Side-chain swaps in a nanobody against 15-hydroxyprostaglandin dehydrogenase

The starting design was a 112-residue nanobody that rested its three CDRs and part of its framework on a largely nonpolar face of the target, 15-hydroxyprostaglandin dehydrogenase [NAD(+)]. No experiment stands behind these structures or binding outcomes; all are predictions.

Target sequence: MDFSGKVALITGGAQGIGRAYANALLDIGMKVCVSDILEDKVKEFKDSLPAIHKDNVIFHKCDVSSLTDFKRAFKRVISEFGRIDMLINNAGVFDEKNYMKCIEVNFIAVVNGTLLAFEHMDINKNGHGGYVINTASEAG

Starting nanobody: EVQLVESGGGLVQAGGSLRLSCVASGIILSPFLNAWYRQPPGNERDWVATIIAGRTVYADSVKGRFTVSRDNAKNTLYLQMNSLEPEDTATYYCWDVERNIWGQGTLVTVSS

Modelled complex:
């Protein structure tokens, strides 16, 4: 099955492994929403994009610890690309001084993102199925 | 140490075949996404083939000639290259996207 035209949402996608995923998915013909709070890294990523990918990527600021923000990111993806086929839960923080933020981003946000993804991917609710990938759990 | 090591490159006549291997050590190859890229002399790195979610996807220039596969027991990603053309001359790299790790590359030279 060809992935061309399928749509991914990547949290923490502006740098590091998230950016690597975004570029890999763009290379295989997917459309990608890069979600991140790091505006300087978003600008850096935008500046690095090849012209052939420009129309297949959008950027949406999202604090994944906010369920409201996360819902807005999903709505933005649907509004822009009409579907969602893949969620990459990549956003993560490593802050020993702020345990609650680490739990909110690294665990609670992953659960919330996964549930939102199932809601939008559910074939019984006009979804097309899809994939959820959790890179934050693999980092641990 | 974590690394990816490509091998199997060399000089081959047009129309020939080669099989490249990418052996991961220090990690298990990503279960979700692994890819082959190539860098022709004097050019930028181009996408060749990807395994994603158990499926294979190919660049148009290699479709029907190249096959990517994976052997989990050997922790190895393969690229079978058939009907090679001079335009396939490049250094071939494997990429583990989840860990953003590249191999050192293996040179393939296709003579006319």
């Amino acid at each position: 099955m060809d992935f061309s035209g399928k749509v991914a949402l990547i949290t923490g996608g502006a740098q590091g492994i998230g950016r690597a995923y975004a570029n890999a998915l763009l290379d295989i013909g997917m459309k990608v929403c890069v979600s991140d709070i790091l505006e300087d890294k978003v600008k850096e990523f935008k500046d690095s994009l090849p012209a052939i990918h420009k129309d297949n990527v959008i950027f949406h600021k999202c604090d994944v610890s906010s369920l409201t923000d996360f819902k807005r990111a999903f709505k933005r993806v649907i509004s822009e690309f009409g579907r969602i086929d893949m969620l990459i839960n990549n956003a993560g923080v490593f802050d020993e001084k702020n345990y609650m933020k680490c739990i909110e981003v690294n665990f609670i946000a992953v659960v919330n993102g996964t549930l939102l993804a199932f809601e939008h991917m559910d074939i019984n609710k006009n979804g097309h199925g899809g994939y959820v990938i959790n890179t934050a759990s693999e980092a641990g | 140490e974590v690394q990816l090591v490509e091998s199997g490159g060399g000089l081959v006549q047009a129309g020939g075949s080669l099989r490249l291997s990418c052996v991961a050590s220090g990690i298990i190859l990503s279960p979700f996404l692994n890819a082959w890229y190539r860098q022709p002399p004097g050019n930028e790195r181009d996408w060749v083939a990807t395994i994603i979610a158990g499926r294979t996807v190919y660049a148009d220039s290699v479709k029907g000639r190249f096959t990517v596969s994976r052997d989990n027991a050997k922790n190895t990603l393969y690229l079978q290259m058939n009907s090679l053309e001079p335009e396939d001359t490049a250094t071939y790299y494997c990429w583990d996207v989840e860990r953003n790790i590249w191999g050192q590359g293996t040179l393939v030279t296709v003579s006319s």

Numbering runs sequentially along each chain, without an antibody scheme. In CDR1, F32 lay against target Y21, M86 and I133, and L33 against target Y21 and A24. In CDR2, T50, I52, A53 and R55 together covered target M1, F3, I28 and Y131. Framework Y37 hydrogen-bonded to target D27, while W47 met target D27 and I28. In CDR3, W95, V97, E98 and N100 gathered around the target's helical A20, Y21 and A24. Each variant was built from and compared with the best design so far, called the reference.

The first variant, W95I+N100Y, was predicted to bind far less strongly than the reference. Binder W95 had covered target A20 and A24, with N100 also touching A20, but the variant could not be placed reliably. Small alanines leave room for a broad ring to lie against a helix, so losing the tryptophan may have mattered, although the two swaps were not separated.

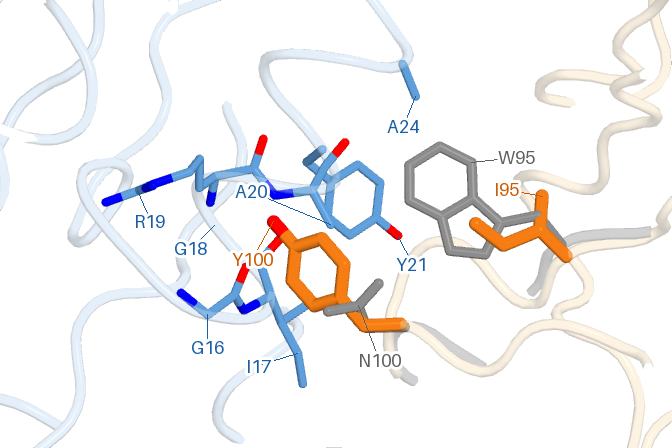
W95I+N100Y laid onto the reference pose near target A20, Y21 and A24, with old side chains gray, new ones orange and target residues blue. Only one of the repeated predictions is pictured each time, with dashes for its possible hydrogen bonds; the discussion ignores those that don't recur across predictions.

Relative to the reference, A53D greatly weakened the predicted association. The alanine had rested on Y131, in a target strand, and no dependable pose emerged with aspartate. A plausible reason is the cost of stripping water from a carboxylate to set it against an aromatic ring.

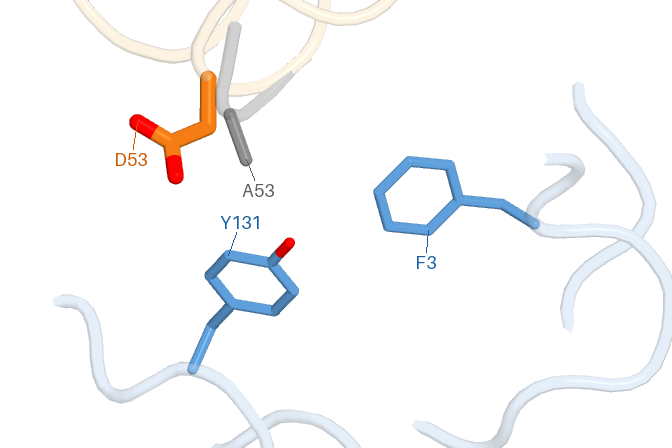
A53D laid onto the reference pose beside target F3 and Y131.

For E98N, the prediction was a setback. The glutamate had both leaned on target Y21 and hydrogen-bonded to it, whereas the asparagine found no lasting partner and the nanobody adopted a different pose. The shorter, neutral side chain may have been unable to keep a bond that helped orient CDR3.

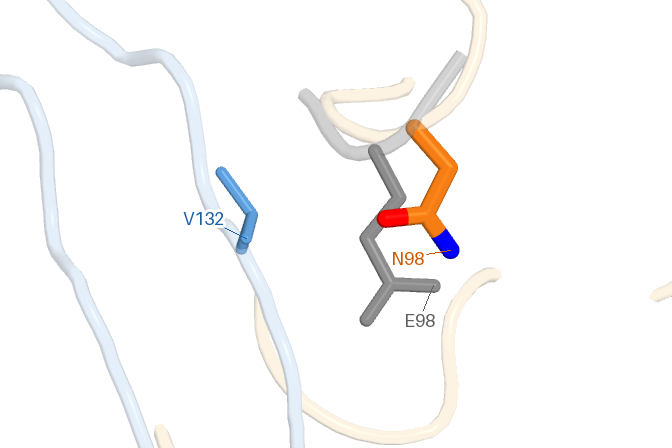
E98N near target V132, with the old binder laid onto the new pose.

The R55E+N100D variant bound more strongly than the reference in the calculation. Binder position 55 kept its contact with target F3 while releasing M1, position 100 stayed on target A20, and binder V57 newly met target I28. Both swaps made the nanobody more negative, but neither formed a salt bridge, and the gain could not be assigned to either alone. The pair was carried forward in the new reference.

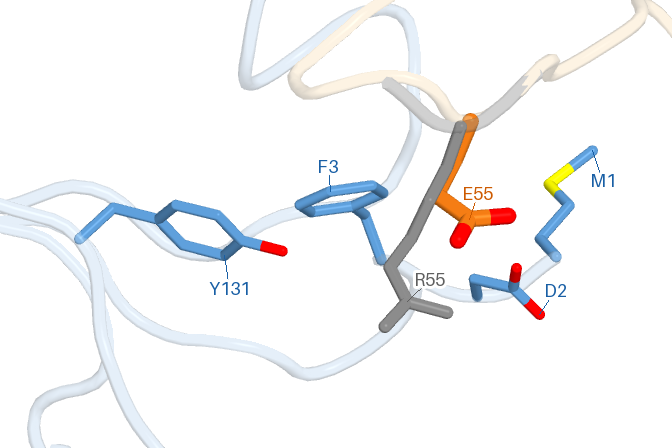
R55E beside target M1, D2, F3 and Y131.

Against this reference, L33F+Y58R weakened the modelled association. F33 touched target Y21 as well as A24, whereas the leucine in this reference met only A24, and binder V57 lost target I28. Binder position 58 made no persistent target contact before or after. The larger ring may have nudged the interface, or the arginine may have acted indirectly.

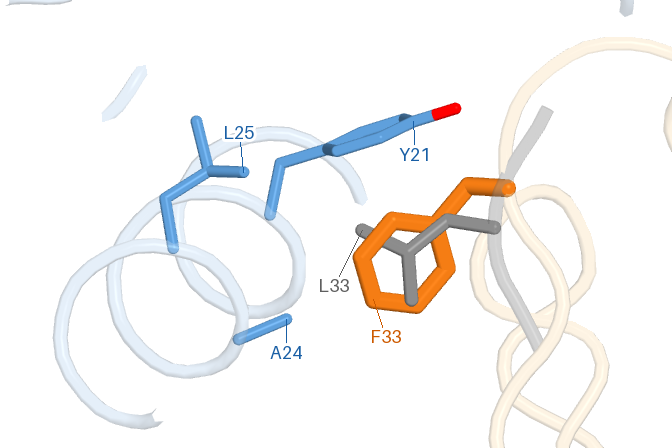
L33F beside target Y21, A24 and L25.

I52Y+V97M amounted to a large predicted setback. Binder I52 had sat against target F3 and I28, and V97 against target A20 and Y21; after the swaps, the arrangement of the complex was uncertain. Both replacements were larger, which suggested crowding at one site or both.

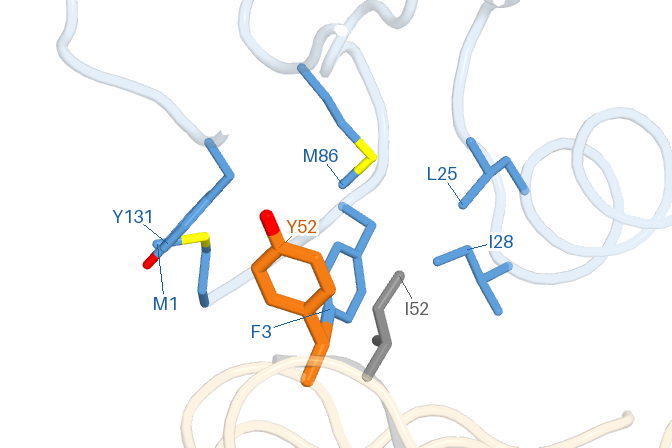
I52Y among target F3, L25, I28 and M86.

The V97A variant was computed to bind more strongly than the reference. Alanine kept target Y21 and gave up A20. Elsewhere, binder F32 gained target Y131, Y37 settled against target D27 and D100 reached target I17, although L33 left target A24. Trimming a branched side chain apparently let the surrounding residues seat better. V97A joined R55E+N100D in the reference.

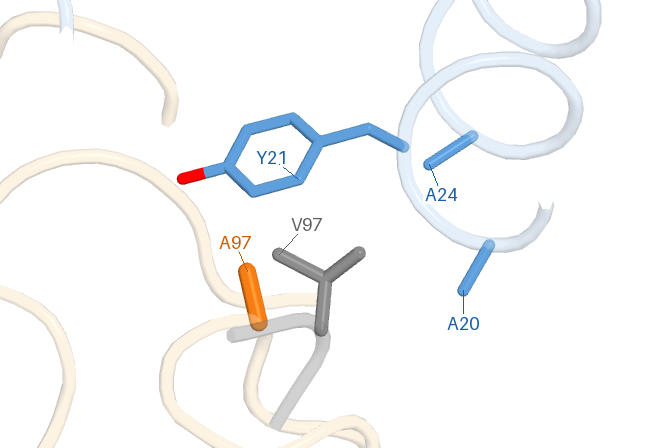
V97A facing target A20, Y21 and A24.

W95V sharply weakened the predicted association relative to the updated reference. With valine replacing the ring that had spanned target A20 and A24, the nanobody had no well-defined placement. This swap isolated position 95 and, in keeping with the earlier variant containing W95I, suggested that a small branched side chain could not supply the surface of tryptophan.

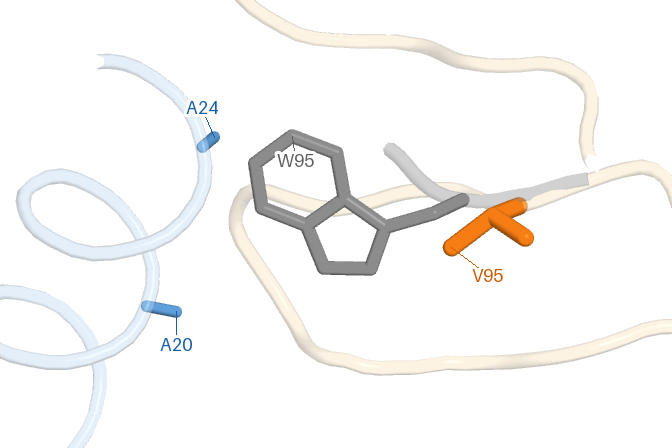
W95V opposite target A20 and A24.

I52L+A53L came out as a neutral change in predicted binding. L52 kept target F3 and exchanged I28 for L25 and M86, while L53 added target I133 to Y131. Meanwhile, binder F32 lost target Y21, M86 and Y131. The leucines seemed to redistribute nonpolar contact without improving it overall, and they were not retained.

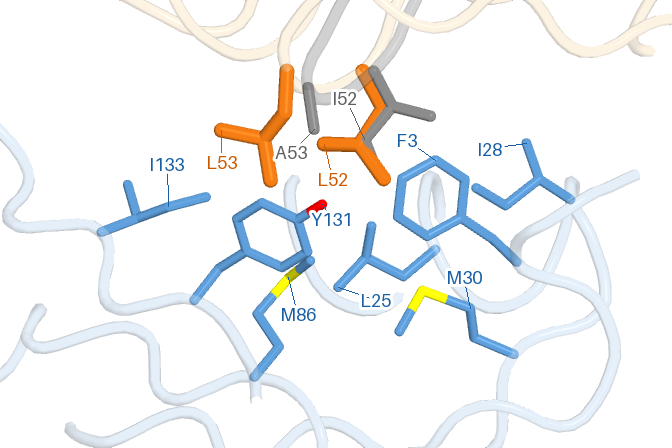
I52L+A53L among target F3, L25, I28, M86, Y131 and I133.

The L33Q variant was expected to bind much less strongly than the reference. Leucine had lain against target Y21, and the glutamine variant yielded no trustworthy pose. An amide needs hydrogen-bond partners when shielded from water, and this mostly nonpolar stretch of the target probably offered too few.

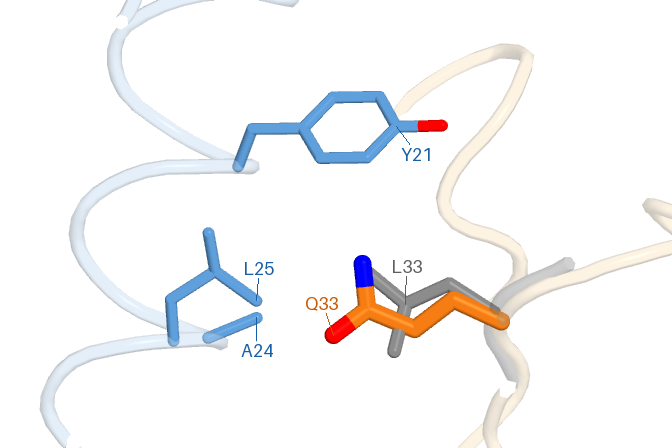
L33Q laid onto the reference pose near target Y21, A24 and L25.

Compared with the reference, T50V+D100L greatly weakened the computed association. V50 touched target I28 as threonine had, while position 100 shifted from target I17 and A20 to G16 and I17. Binder L33 gained target A24 and I52 gained target L25 and M86, but F32 lost target M86 and Y131, and Y37 no longer pressed against target D27. Added hydrophobicity may have drawn the nanobody into a poorer fit, with neither swap identifiable as the cause.

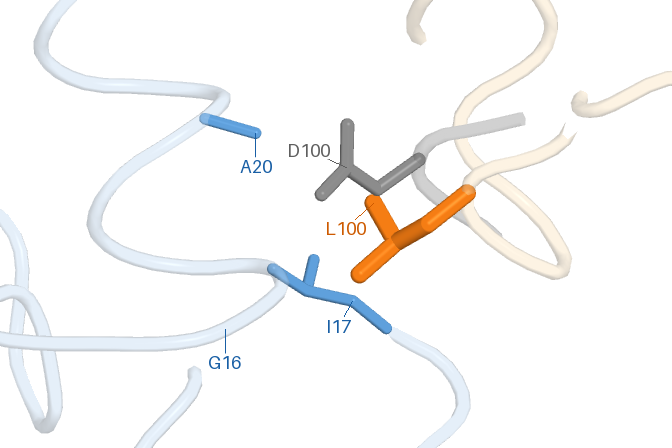
D100L beside target G16, I17 and A20.

For F32I, the predicted effect was neutral. Phenylalanine had reached target Y21, M86, Y131 and I133, and isoleucine retained only I133. Binder I52 picked up target M86, and T56 formed a backbone-to-backbone hydrogen bond with target M1, while I52 and V57 left target I28 and D100 left target I17. The new contacts may have offset the losses. The reference kept F32.

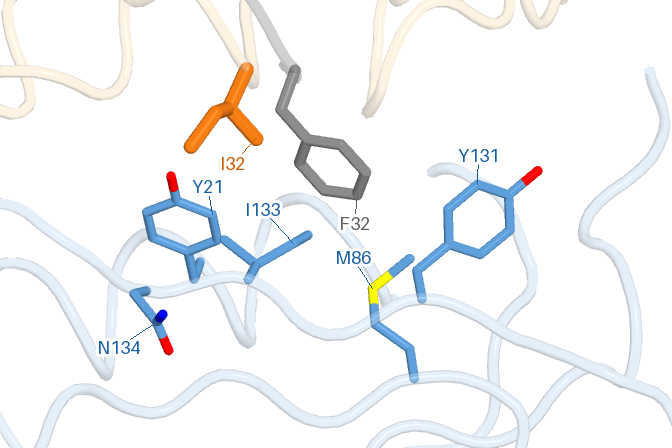
F32I among target Y21, M86, Y131 and I133.

The L33G+I52K variant bound far less strongly than the reference in the prediction. Binder L33 had met target Y21, and I52 had met target F3 and I28; without them, no reliable complex emerged. Glycine removed a nonpolar side chain and lysine brought charge to a nonpolar patch, so either could have been responsible.

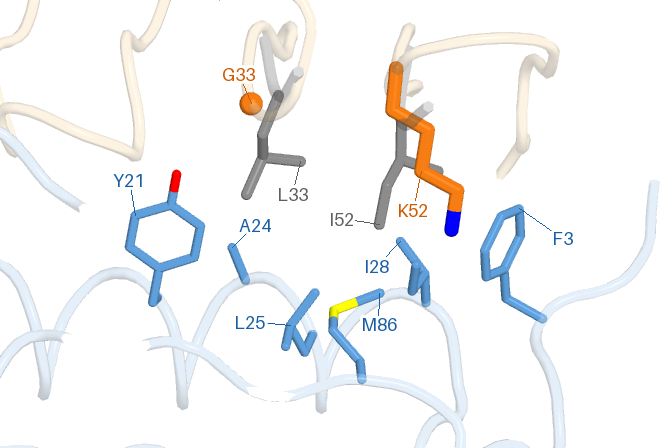
L33G+I52K laid onto the reference pose near target F3, Y21, A24 and I28.

E55D left the modelled association essentially unaltered. In this reference the glutamate touched target M1 and F3, whereas the shorter aspartate reached only M1. With the negative charge preserved, side-chain length appeared to matter little beside the target's N-terminal loop. E55 was kept.

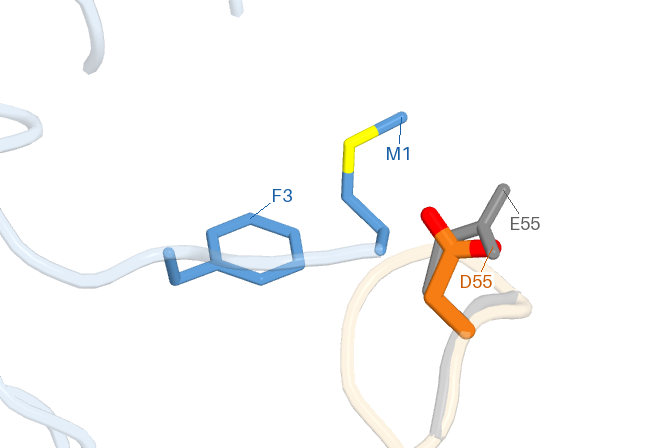
E55D beside target M1 and F3.

L33M was, by prediction, a neutral change. Methionine extended from target Y21 to A24 and L25, but binder F32, V57 and D100 lost target Y131, I28 and I17, respectively. Set beside L33Q, this suggested that a flexible side chain of about this size was acceptable provided it was nonpolar. Leucine stayed in the reference.

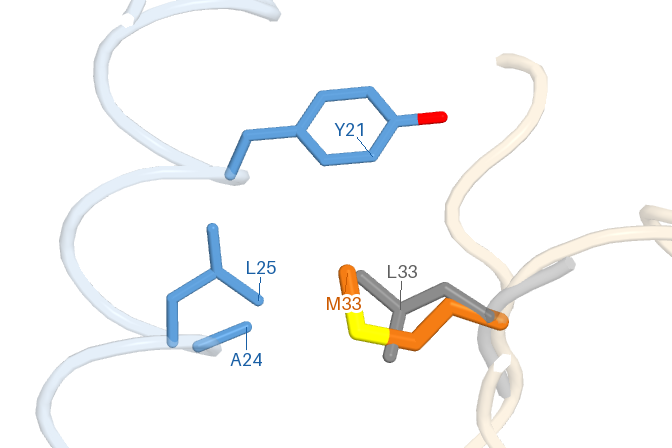
L33M against target Y21, A24 and L25.

The N34T+E55R variant was predicted to bind far less strongly than the reference. Binder position 34 had no stable target contact in either form. The restored arginine lay against target D27 and I28 instead of M1 and F3, forming a salt bridge with D27 in a changed pose. A new salt bridge thus did not guarantee a better design. The result fitted a preference for an acid at position 55, although N34T might also have disturbed CDR1.

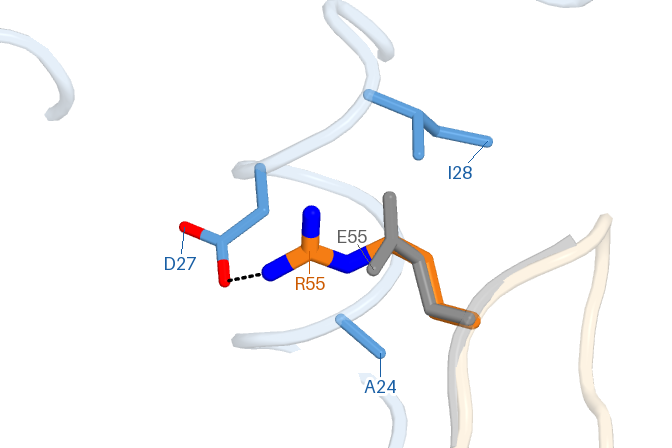
E55R near target A24, D27 and I28, with the old binder laid onto the new pose.

Relative to the reference, L33V+R99Q severely weakened the expected association. Binder L33 had rested on target Y21, while R99 only grazed target I17 and E138, and the variant's position could not be established. Valine may have been too short to replace leucine, though a contribution from losing the arginine could not be excluded.

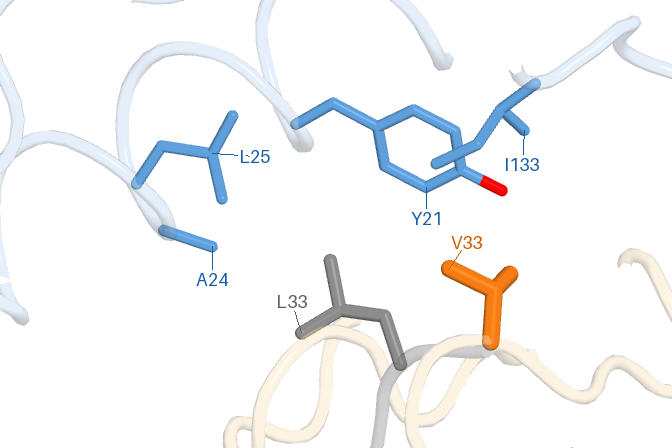
L33V near target Y21, A24, L25 and I133.

For A97L, the computed outcome was a large setback. Leucine touched target A20 in addition to Y21, and binder E98 gained a hydrogen bond to target Y21. However, binder L33 moved from target Y21 to A24, and D100 lost target I17. Together with V97A and the variant containing V97M, this suggested that bulk at position 97 hindered seating against the helix, even when it added local contact.

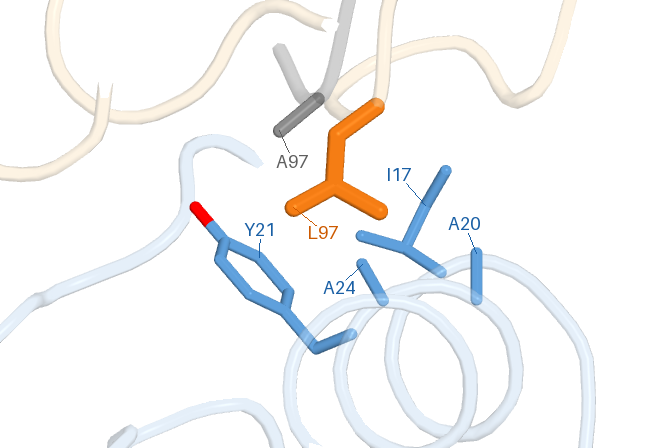
A97L beside target I17, A20, Y21 and A24.

The best design overall carried R55E+N100D+V97A. It was predicted to bind far more strongly than the starting nanobody, and its interface was modelled with confidence.

Final nanobody: EVQLVESGGGLVQAGGSLRLSCVASGIILSPFLNAWYRQPPGNERDWVATIIAGETVYADSVKGRFTVSRDNAKNTLYLQMNSLEPEDTATYYCWDAERDIWGQGTLVTVSS

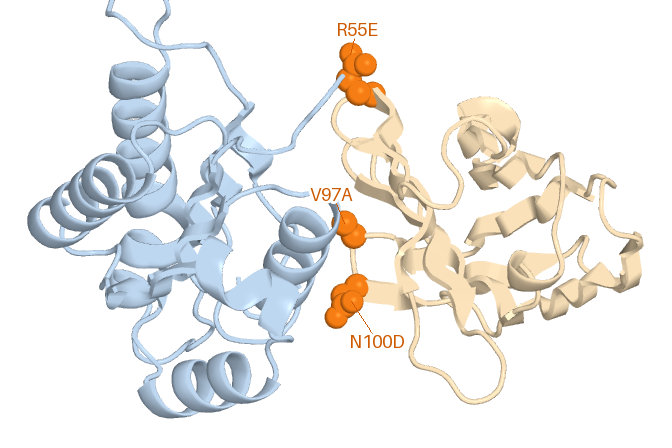
The whole final complex, with the target pale blue, the binder pale orange and the side chains changed by R55E+N100D+V97A as orange spheres.

Taken together, the predictions favored a binder fitted closely to the target's helical surface from I17 to I28. The clearest preferences, each supported by a single swap, were a broad tryptophan at binder position 95 over target A20 and A24, a small alanine at 97 against target Y21, and a nonpolar leucine or methionine at 33 beside the same tyrosine. Binder positions 32, 52 and 53 covered the patch formed by target F3, M86, Y131 and I133, and tolerated some exchange among nonpolar side chains. Binder Y37, W47, T50 and V57 completed the interface around target D27 and I28, though none was varied alone. Acidic residues at binder positions 55 and 100 were favored as a pair, with either acid serving at 55, and glutamate was preferred to asparagine at 98.

The predictions argued against shrinking binder W95, enlarging A97, or placing glutamine at 33 or aspartate at 53. Less directly, paired swaps cautioned against tyrosine or lysine at 52, a ring or a shorter side chain at 33, and bulky hydrophobic residues at 100. The modelled target was best served by nonpolar side chains sized to the available space, so that a contact gained at one position did not displace those of its neighbors.